An aspartate, set in an acidic patch beside two tyrosines, marks the site where a nanobody is modelled on RraB, the ribonuclease E inhibitor from Actinomycetes. All structures and outcomes here are computed rather than measured, with each effect inferred by comparing predicted interfaces.

Target sequence: MGLFSRRPKQPTPVIAPTGHAGDDALLVQIASRSDLETPRHWLHYIYVPDEPRARSVAQVVTAAGWELQAVDVSAGGGPEWVVVVERHGAVTSSYAVHEARLFFEGVAATHDGEYDGWEASL

Starting nanobody: QVQLVESGGGLVQAGGSLRLSCTASGRRIGGPAMAWFRQAPGKEREFLATVRWYLDEPYYMDSVKGRFTISRDKGKNTVYLQMDSLKPEDTAVYYCTASIGAFGEYDYWGQGTQVTVSS

A model of the two together, with the target as the first chain:
């Protein structure tokens, strides 16, 4: 919020809690600049230990209706792979974000991985 | 856990161009956003531009819009700032930053690279 806004008198958005503080904070940031009902580009990040697990995650998430944006070696200090999935025209409501978190955390857990959160266009 | 290294600064005449680079390293460096800031002597740090690794939607402050272009190369974990039509008031230390969290939260900062624009 800080560098992209002035200290104007903007209404504080009211967001139904998702049960996840980080997701709530991101929804507030988005809602302060756009209507949450606006269709937008929505991405999710799943990290797994190796390529075979990344390929398996990719199959699971595409079967669930997500588009595959990338399956890449993570550029970090370890051998992790990242699976980046996306939707265009998504409505990022509190309910949708909560349901997506449950889904991706479940997929990550079954592949010895970690769901590393999401981002969306404004 | 993320390290950022800027390069490409230097001395340039007014009207000239420079291209800054920022290479990111560390665990899970594919975070949502990278940005450039600058700080001129005696002034507060100033946000300039931001881009995301997987969303190619750059954003610019009005002071640099049309003159500066931010871009990225995911394969090299590198973000660039192309600076054209440079003015003496662009003289500053330029910092690369990375966000892993919400908008406007920059968790990691480089050491900075000096840009000096002579009259």
């Amino acid at each position: 919020m800080g560098l992209f806004s002035r200290r104007p008198k903007q209404p504080t958005p009211v967001i139904a809690p998702t049960g996840h503080a980080g997701d709530d904070a991101l929804l507030v940031q988005i809602a302060s600049r756009s209507d949450l009902e606006t269709p937008r580009h929505w991405l999710h990040y799943i990290y797994v230990p190796d390529e075979p697990r990344a390929r398996s995650v990719a199959q699971v998430v595409t079967a669930a209706g997500w588009e595959l944006q990338a399956v890449d070696v993570s550029a970090g200090g370890g051998p992790e792979w990242v699976v980046v999935v996306e939707r265009h025209g998504a409505v990022t409501s509190s309910y949708a974000v909560h349901e997506a978190r449950l889904f991706f955390e479940g997929v990550a857990a079954t592949h010895d991985g970690e769901y590393d959160g999401w981002e969306a266009s404004l | 856990q993320v390290q950022l290294v800027e390069s490409g600064g230097g001395l340039v005449q007014a009207g000239g161009s420079l291209r800054l680079s920022c290479t990111a390293s560390g665990r899970r460096i594919g975070g949502p956003a990278m940005a450039w800031f600058r700080q001129a002597p005696g002034k507060e740090r100033e946000f300039l531009a931001t881009v995301r690794w997987y969303l190619d939607e750059p954003y610019y402050m009005d002071s640099v819009k049309g003159r500066f272009t931010i871009s990225r190369d995911k394969g090299k974990n590198t973000v660039y700032l192309q600076m054209d039509s440079l003015k003496p008031e662009d003289t500053a230390v330029y910092y690369c930053t990375a966000s892993i969290g919400a908008f406007g939260e920059y968790d990691y900062w480089g050491q900075g690279t000096q840009v000096t624009v002579s009259s």

Numbering is sequential along each chain and follows no antibody scheme. In the starting model, binder R28 in CDR1 lies against target Y47 and forms salt bridges with that aspartate, D116, and with E80 and E114. In CDR2, binder R52 pairs with target E119, while binder Y54 and L55 rest on the target's strands. Each round alters the best design so far, called the template.

Round 1 makes the substitution Y54K, and predicted affinity is lower. The CDR2 tyrosine lies against target Y45, Q69 and V84 and hydrogen-bonds through its backbone to Q69. With lysine, the nanobody cannot be placed reliably. A flexible, charged chain is probably a poor replacement for a broad ring on this partly nonpolar surface, and Y54 stays.

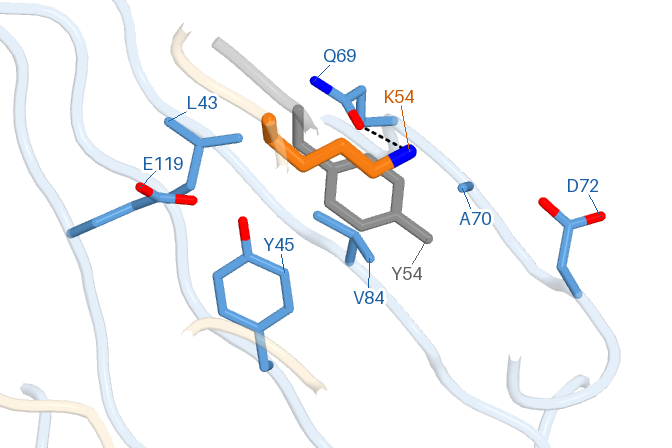
Y54K near target Y45, Q69 and V84, with the old side chain gray, the new one orange and target residues blue. Dashes in these pictures mark polar contacts in a single prediction; the text follows the consensus of the predictions, so the two can differ.

In round 2, I29L/G101N gives a predicted gain and becomes the template. In CDR1, L29 rests on target A75, which isoleucine only grazes, while CDR3 position 101 has no lasting contact with either side chain. The nanobody shifts, bringing its L55 and E57 onto target S121 and its N77 onto A75, while binder P32 leaves E119 and binder F47 leaves F4. Neither substitution can be credited alone.

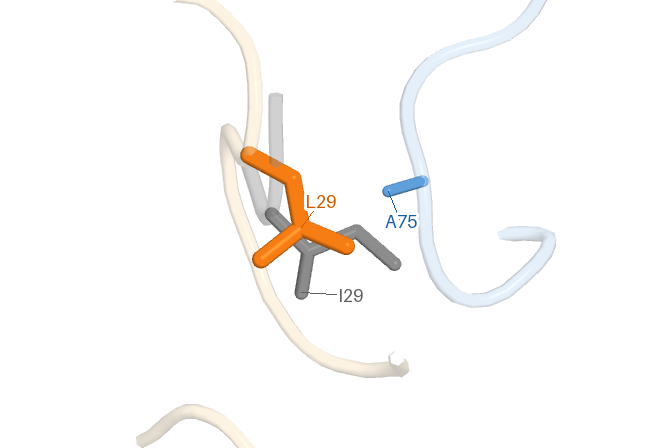
I29L beside target A75.

Round 3 tries Y54T, and the modelled interaction gets much weaker. No dependable pose replaces the one in which tyrosine covers target Y45, Q69 and V84. Threonine retains a hydroxyl but is far shorter, so together with the lysine result this suggests that the ring's breadth matters. The template is unchanged.

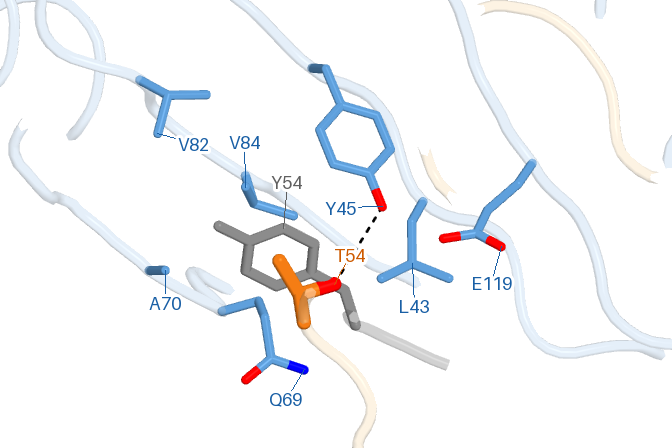
Y54T with target Y45, Q69, V82 and V84.

With L29I/G31R in round 4, predicted binding is stronger, and both substitutions are carried forward. The restored I29 keeps the contact with target A75. Where G31 offers no side chain, R31 extends from CDR1 across target Y45 and G117 and hydrogen-bonds to the backbone of D116 and W118. Arginine's long reach and hydrogen-bond donors suit exposed strand carbonyls, although this round does not separate the two changes.

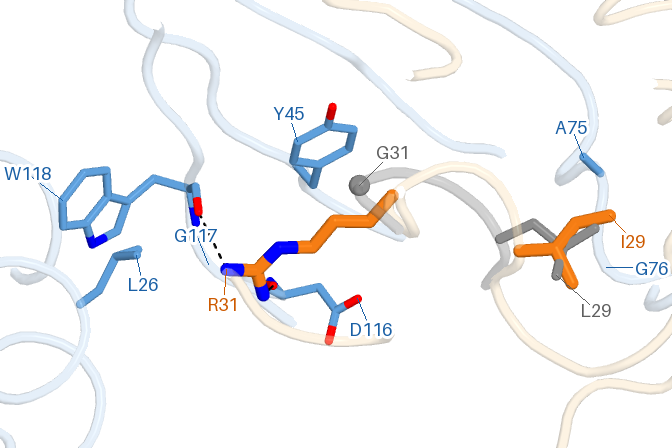
L29I/G31R with target Y45, A75, D116, G117 and W118.

Round 5 introduces R28H/R52S, which is predicted to bind worse and is dropped. H28 keeps neither the packing on target Y47 nor the salt bridges to E80, E114 and D116, and S52 holds target E119 by a hydrogen bond in place of a salt bridge. As the pose moves, binder P32 replaces R31 on target Y45, and R31 loses its bond to the D116 backbone. Removing positive charge opposite acidic residues is a plausible cause, with each position's share unknown.

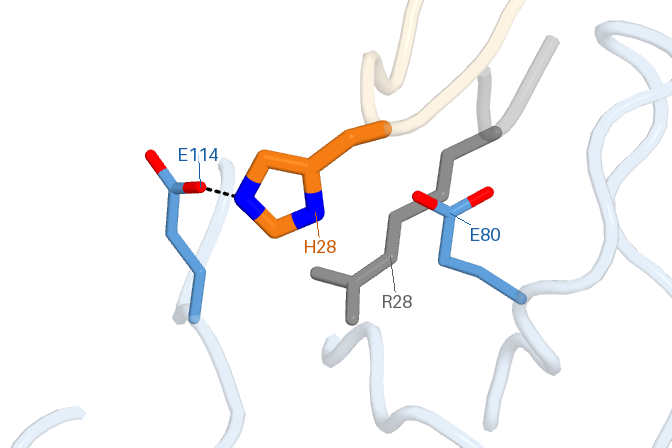
R28H near target E80 and E114, with the old binder laid onto the new pose.

R31S, in round 6, brings a predicted loss. Serine only brushes target Y45, Y47 and D116, whereas arginine lies on Y45 and G117 and bonds to the backbone of D116 and W118. Serine can also donate a hydrogen bond but is probably too short to do so here. This single substitution supports a contribution from R31 itself, which is retained.

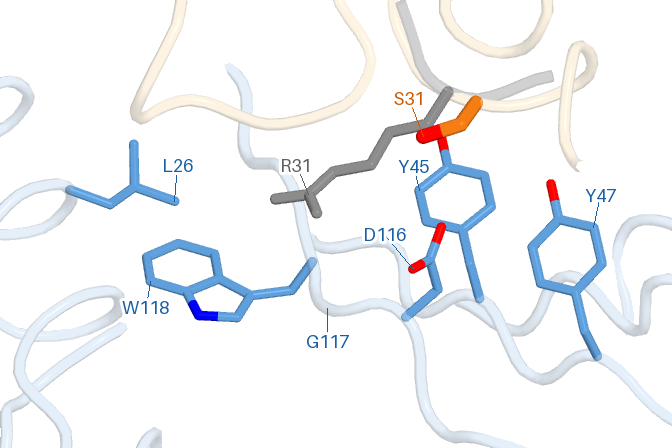
R31S with target Y45, Y47, D116 and W118.

Round 7 combines G26N/R28L, and predicted affinity is far lower. In the template's CDR1, G26 skims the target loop from A75 to G77 and R28 engages the acidic patch. The variant has no trustworthy placement and is set aside. Leucine cannot form salt bridges, and asparagine may crowd the loop, so either could contribute.

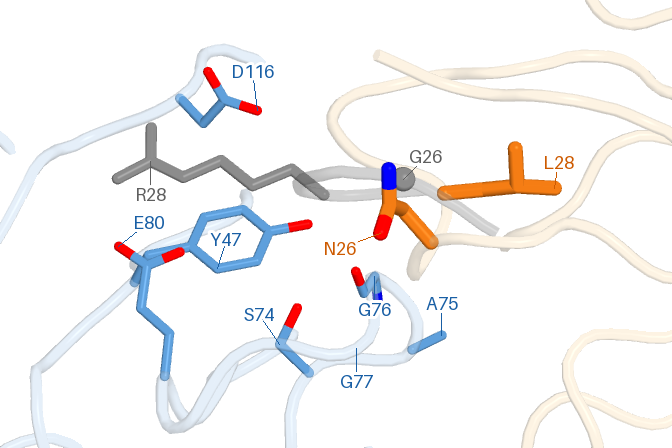
G26N/R28L near target Y47, G76, E80 and D116, with the variant laid onto the earlier design's pose.

In round 8, R28V alone produces a large predicted loss. Valine makes only glancing contact with target A75, giving up Y47 and the salt bridges to E80, E114 and D116. The pose also shifts, and binder F103 leaves target Q29. A long, positively charged side chain appears to be what this patch needs, and the template keeps R28.

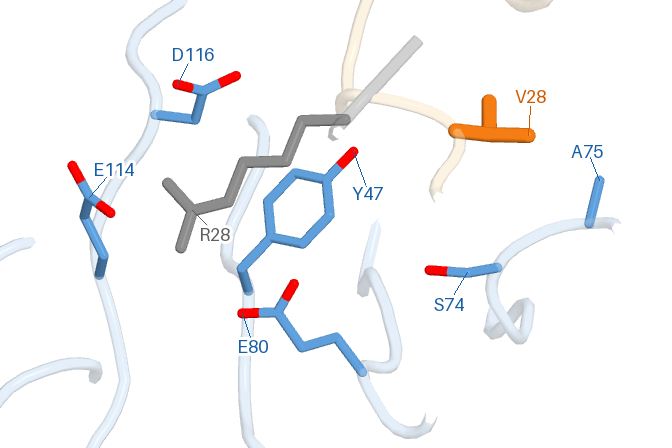
R28V with target Y47, A75, E80, E114 and D116.

Round 9 makes T50V/L55Y in CDR2, and predicted binding is weaker. V50 loses threonine's contact with target F4, while Y55 touches target H41 and Q69 instead of leucine's H41, L43 and S121. In the shifted pose, binder R28, K74 and A102 gain contacts with target D116, D72 and E119, respectively, but binder Y54 loses its backbone bond to Q69. The larger ring may disturb its neighbour, though T50V could also be responsible. Neither is kept.

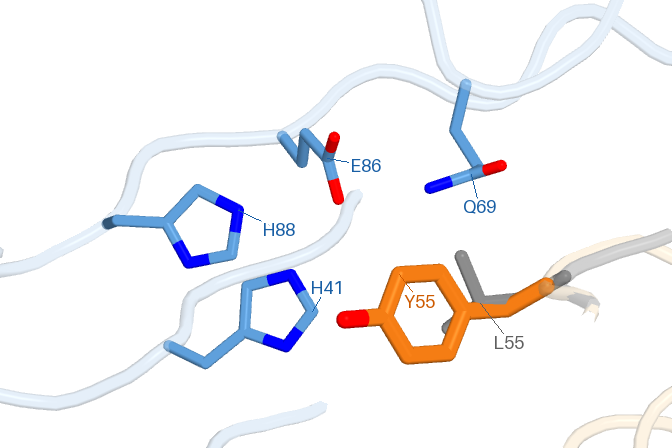
L55Y near target H41, Q69, E86 and H88, with the old binder laid onto the new pose.

With L55Q in round 10, the modelled interaction gets weaker. Glutamine keeps target L43 and reaches Q69 but leaves H41 and S121. Binder Y54 again loses its backbone bond to Q69, while binder R28 gains packing on target D116. A polar amide seems less suited than leucine to the surface around H41 and L43, so L55 remains.

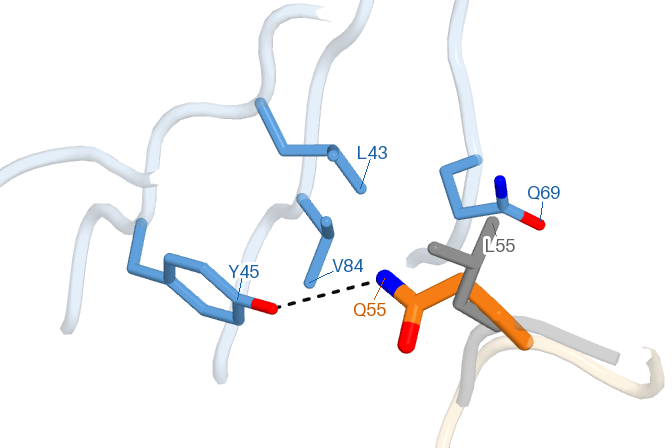
L55Q near target L43, Y45, Q69 and V84, with the old binder laid onto the new pose.

Round 11 tests R31I, which is predicted to bind much worse and is discarded. The complex has no reliable arrangement, so new contacts cannot be described. Isoleucine's side chain cannot reproduce arginine's hydrogen bonds to the backbone of target D116 and W118, and its branched bulk may be harder to accommodate than serine.

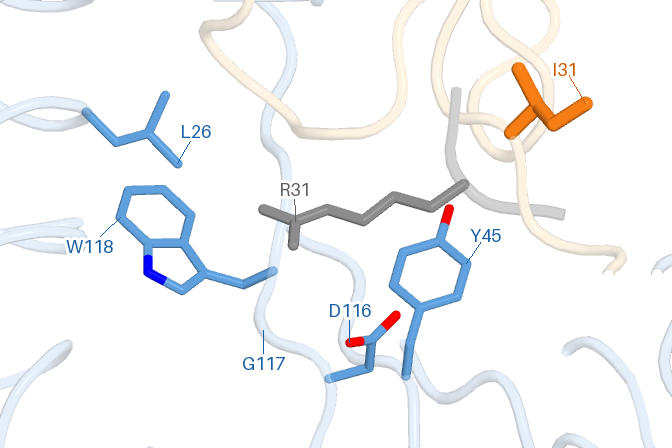
R31I near target Y45, D116, G117 and W118, with the variant laid onto the earlier design's pose.

Round 12 tests P32Y, which gives a large predicted gain and enters the template. Neither residue at this CDR1 position touches the target consistently. The new contacts lie elsewhere: binder E57 hydrogen-bonds to the backbone of target L122, binder A102 pairs backbone to backbone with target L3, and binder F103 meets target F4. The effect is presumably indirect, perhaps because removing proline frees the loop or because tyrosine supports CDR3.

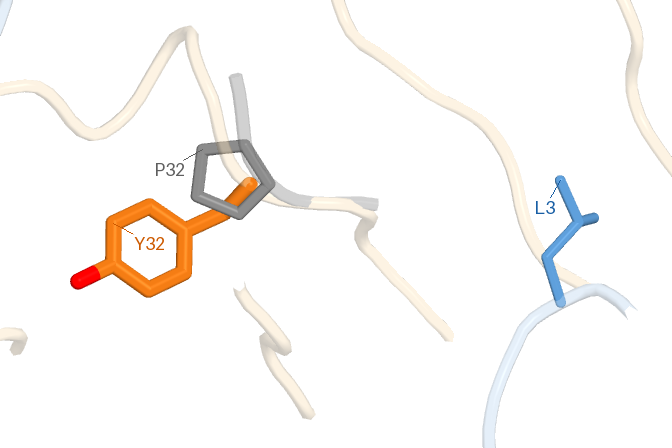
P32Y with target L3.

F103L, in round 13, leaves predicted affinity about the same and is not adopted. The CDR3 phenylalanine contacts target F4 and the helix residues L26, Q29, I30 and R33. Leucine retains only Q29, and binder A102 loses its backbone bond to target L3. The contacts do not explain why these losses cost so little.

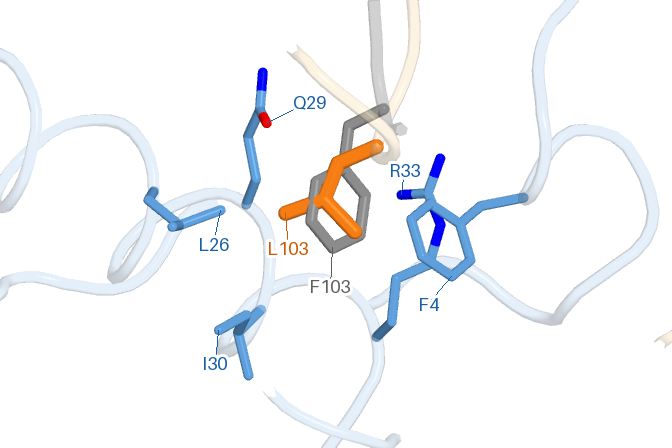
F103L with target F4, L26, Q29, I30 and R33.

Round 14 makes Y106V in CDR3, and predicted affinity is higher. Tyrosine lies against target M1 and G2, whereas valine only grazes M1. Meanwhile binder F37, T50 and E105 gain packing on target L3, F4 and M1, respectively. The smaller side chain may let the target's N-terminal segment settle against the nanobody. V106 joins the template.

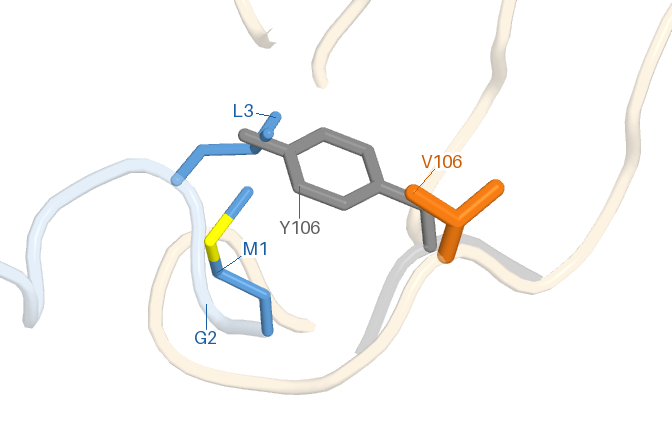
Y106V with target M1, G2 and L3.

In round 15, R28V/R31W makes predicted binding far weaker. In the template, both arginines form salt bridges with target D116 and touch Y47, with R28 also reaching E80 and E114 and R31 lying on Y45. The variant yields no credible pose and is rejected. Loss of charge pairing is a likely reason, but R28V alone causes a large predicted loss in round 8, so tryptophan's own effect is unknown.

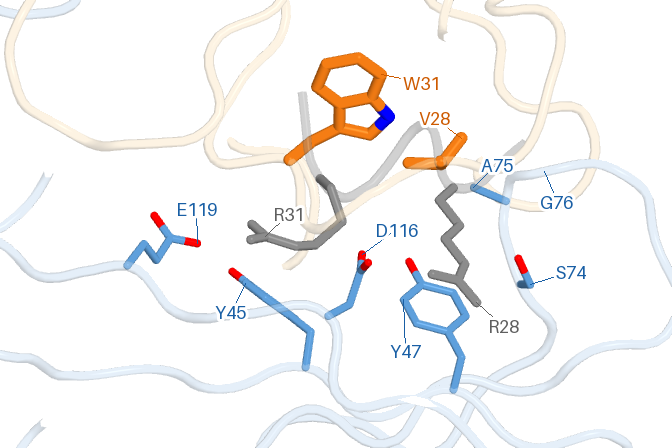
R28V/R31W with target Y45, Y47, A75 and D116.

Round 16 introduces A35K, with essentially no change in the modelled interaction. Alanine, at the end of CDR1, touches target L3, while lysine finds no stable partner on the target. That small nonpolar contact appears dispensable, but with no predicted gain the template keeps A35.

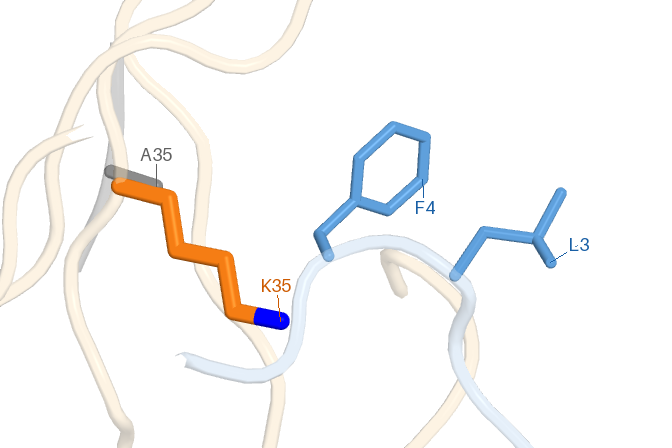
A35K beside target L3 and F4.

L55I, in round 17, is predicted to bind worse and is not kept. Leucine now contacts target H41, L43, E119, A120 and S121. Isoleucine loses H41 and S121, although binder R52 gains a hydrogen bond to the backbone of target A120. Since the two side chains match in size and are both nonpolar, the position of the branch probably matters.

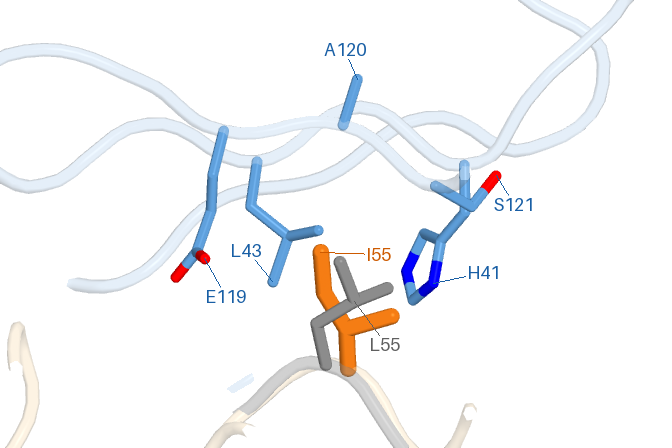
L55I with target H41, L43, E119, A120 and S121.

Round 18 tries L55F, and the result is a predicted loss. Phenylalanine reaches the same target residues as leucine, but binder E57 loses its packing on target S121 and its bond to the L122 backbone. The ring may fit only at its neighbour's expense, so leucine stays.

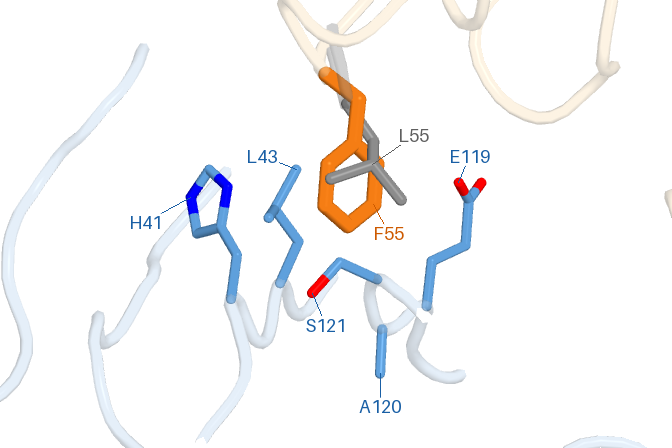
L55F with target H41, L43, E119, A120 and S121.

The best design overall is the template from round 14, which carries G31R/P32Y/G101N/Y106V. It is predicted to bind far better than the starting nanobody, and its interface is modelled with confidence.

Final nanobody: QVQLVESGGGLVQAGGSLRLSCTASGRRIGRYAMAWFRQAPGKEREFLATVRWYLDEPYYMDSVKGRFTISRDKGKNTVYLQMDSLKPEDTAVYYCTASINAFGEVDYWGQGTQVTVSS

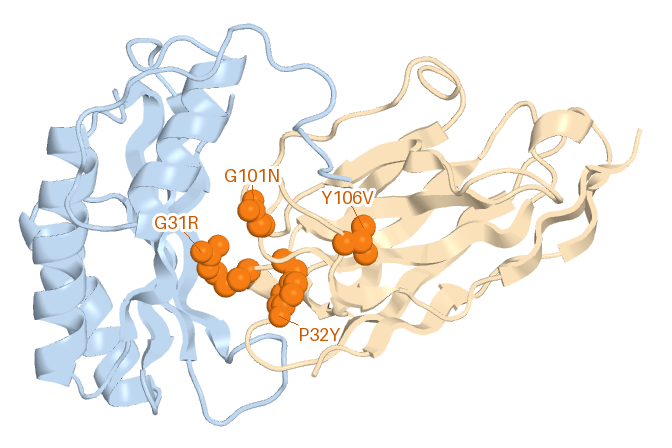
The whole final complex, with the target pale blue, the binder pale orange and the side chains that differ from the start as orange spheres.

Against this target, the predictions favor arginines at binder positions 28 and 31. The first spans target E80, E114 and D116, and the second lies on target Y45 and Y47 while engaging both the side chain and backbone of D116. In CDR2, they favor tyrosine at 54 over target Y45, Q69 and V84, and leucine at 55 against target H41 and L43. Binder R52 adds a salt bridge to target E119, though it is never tested alone.

The predictions also favor tyrosine over proline at binder position 32 and valine over tyrosine at 106, both accompanied by new contacts between other binder residues and the target's N-terminal segment. Binder positions 35 and 103 tolerate the substitutions tried, and the role of N101 is unresolved. The changes to avoid, by these predictions, are short or nonpolar replacements for the arginines at 28 and 31, loss of the ring at 54, and polar, aromatic or β-branched side chains at 55.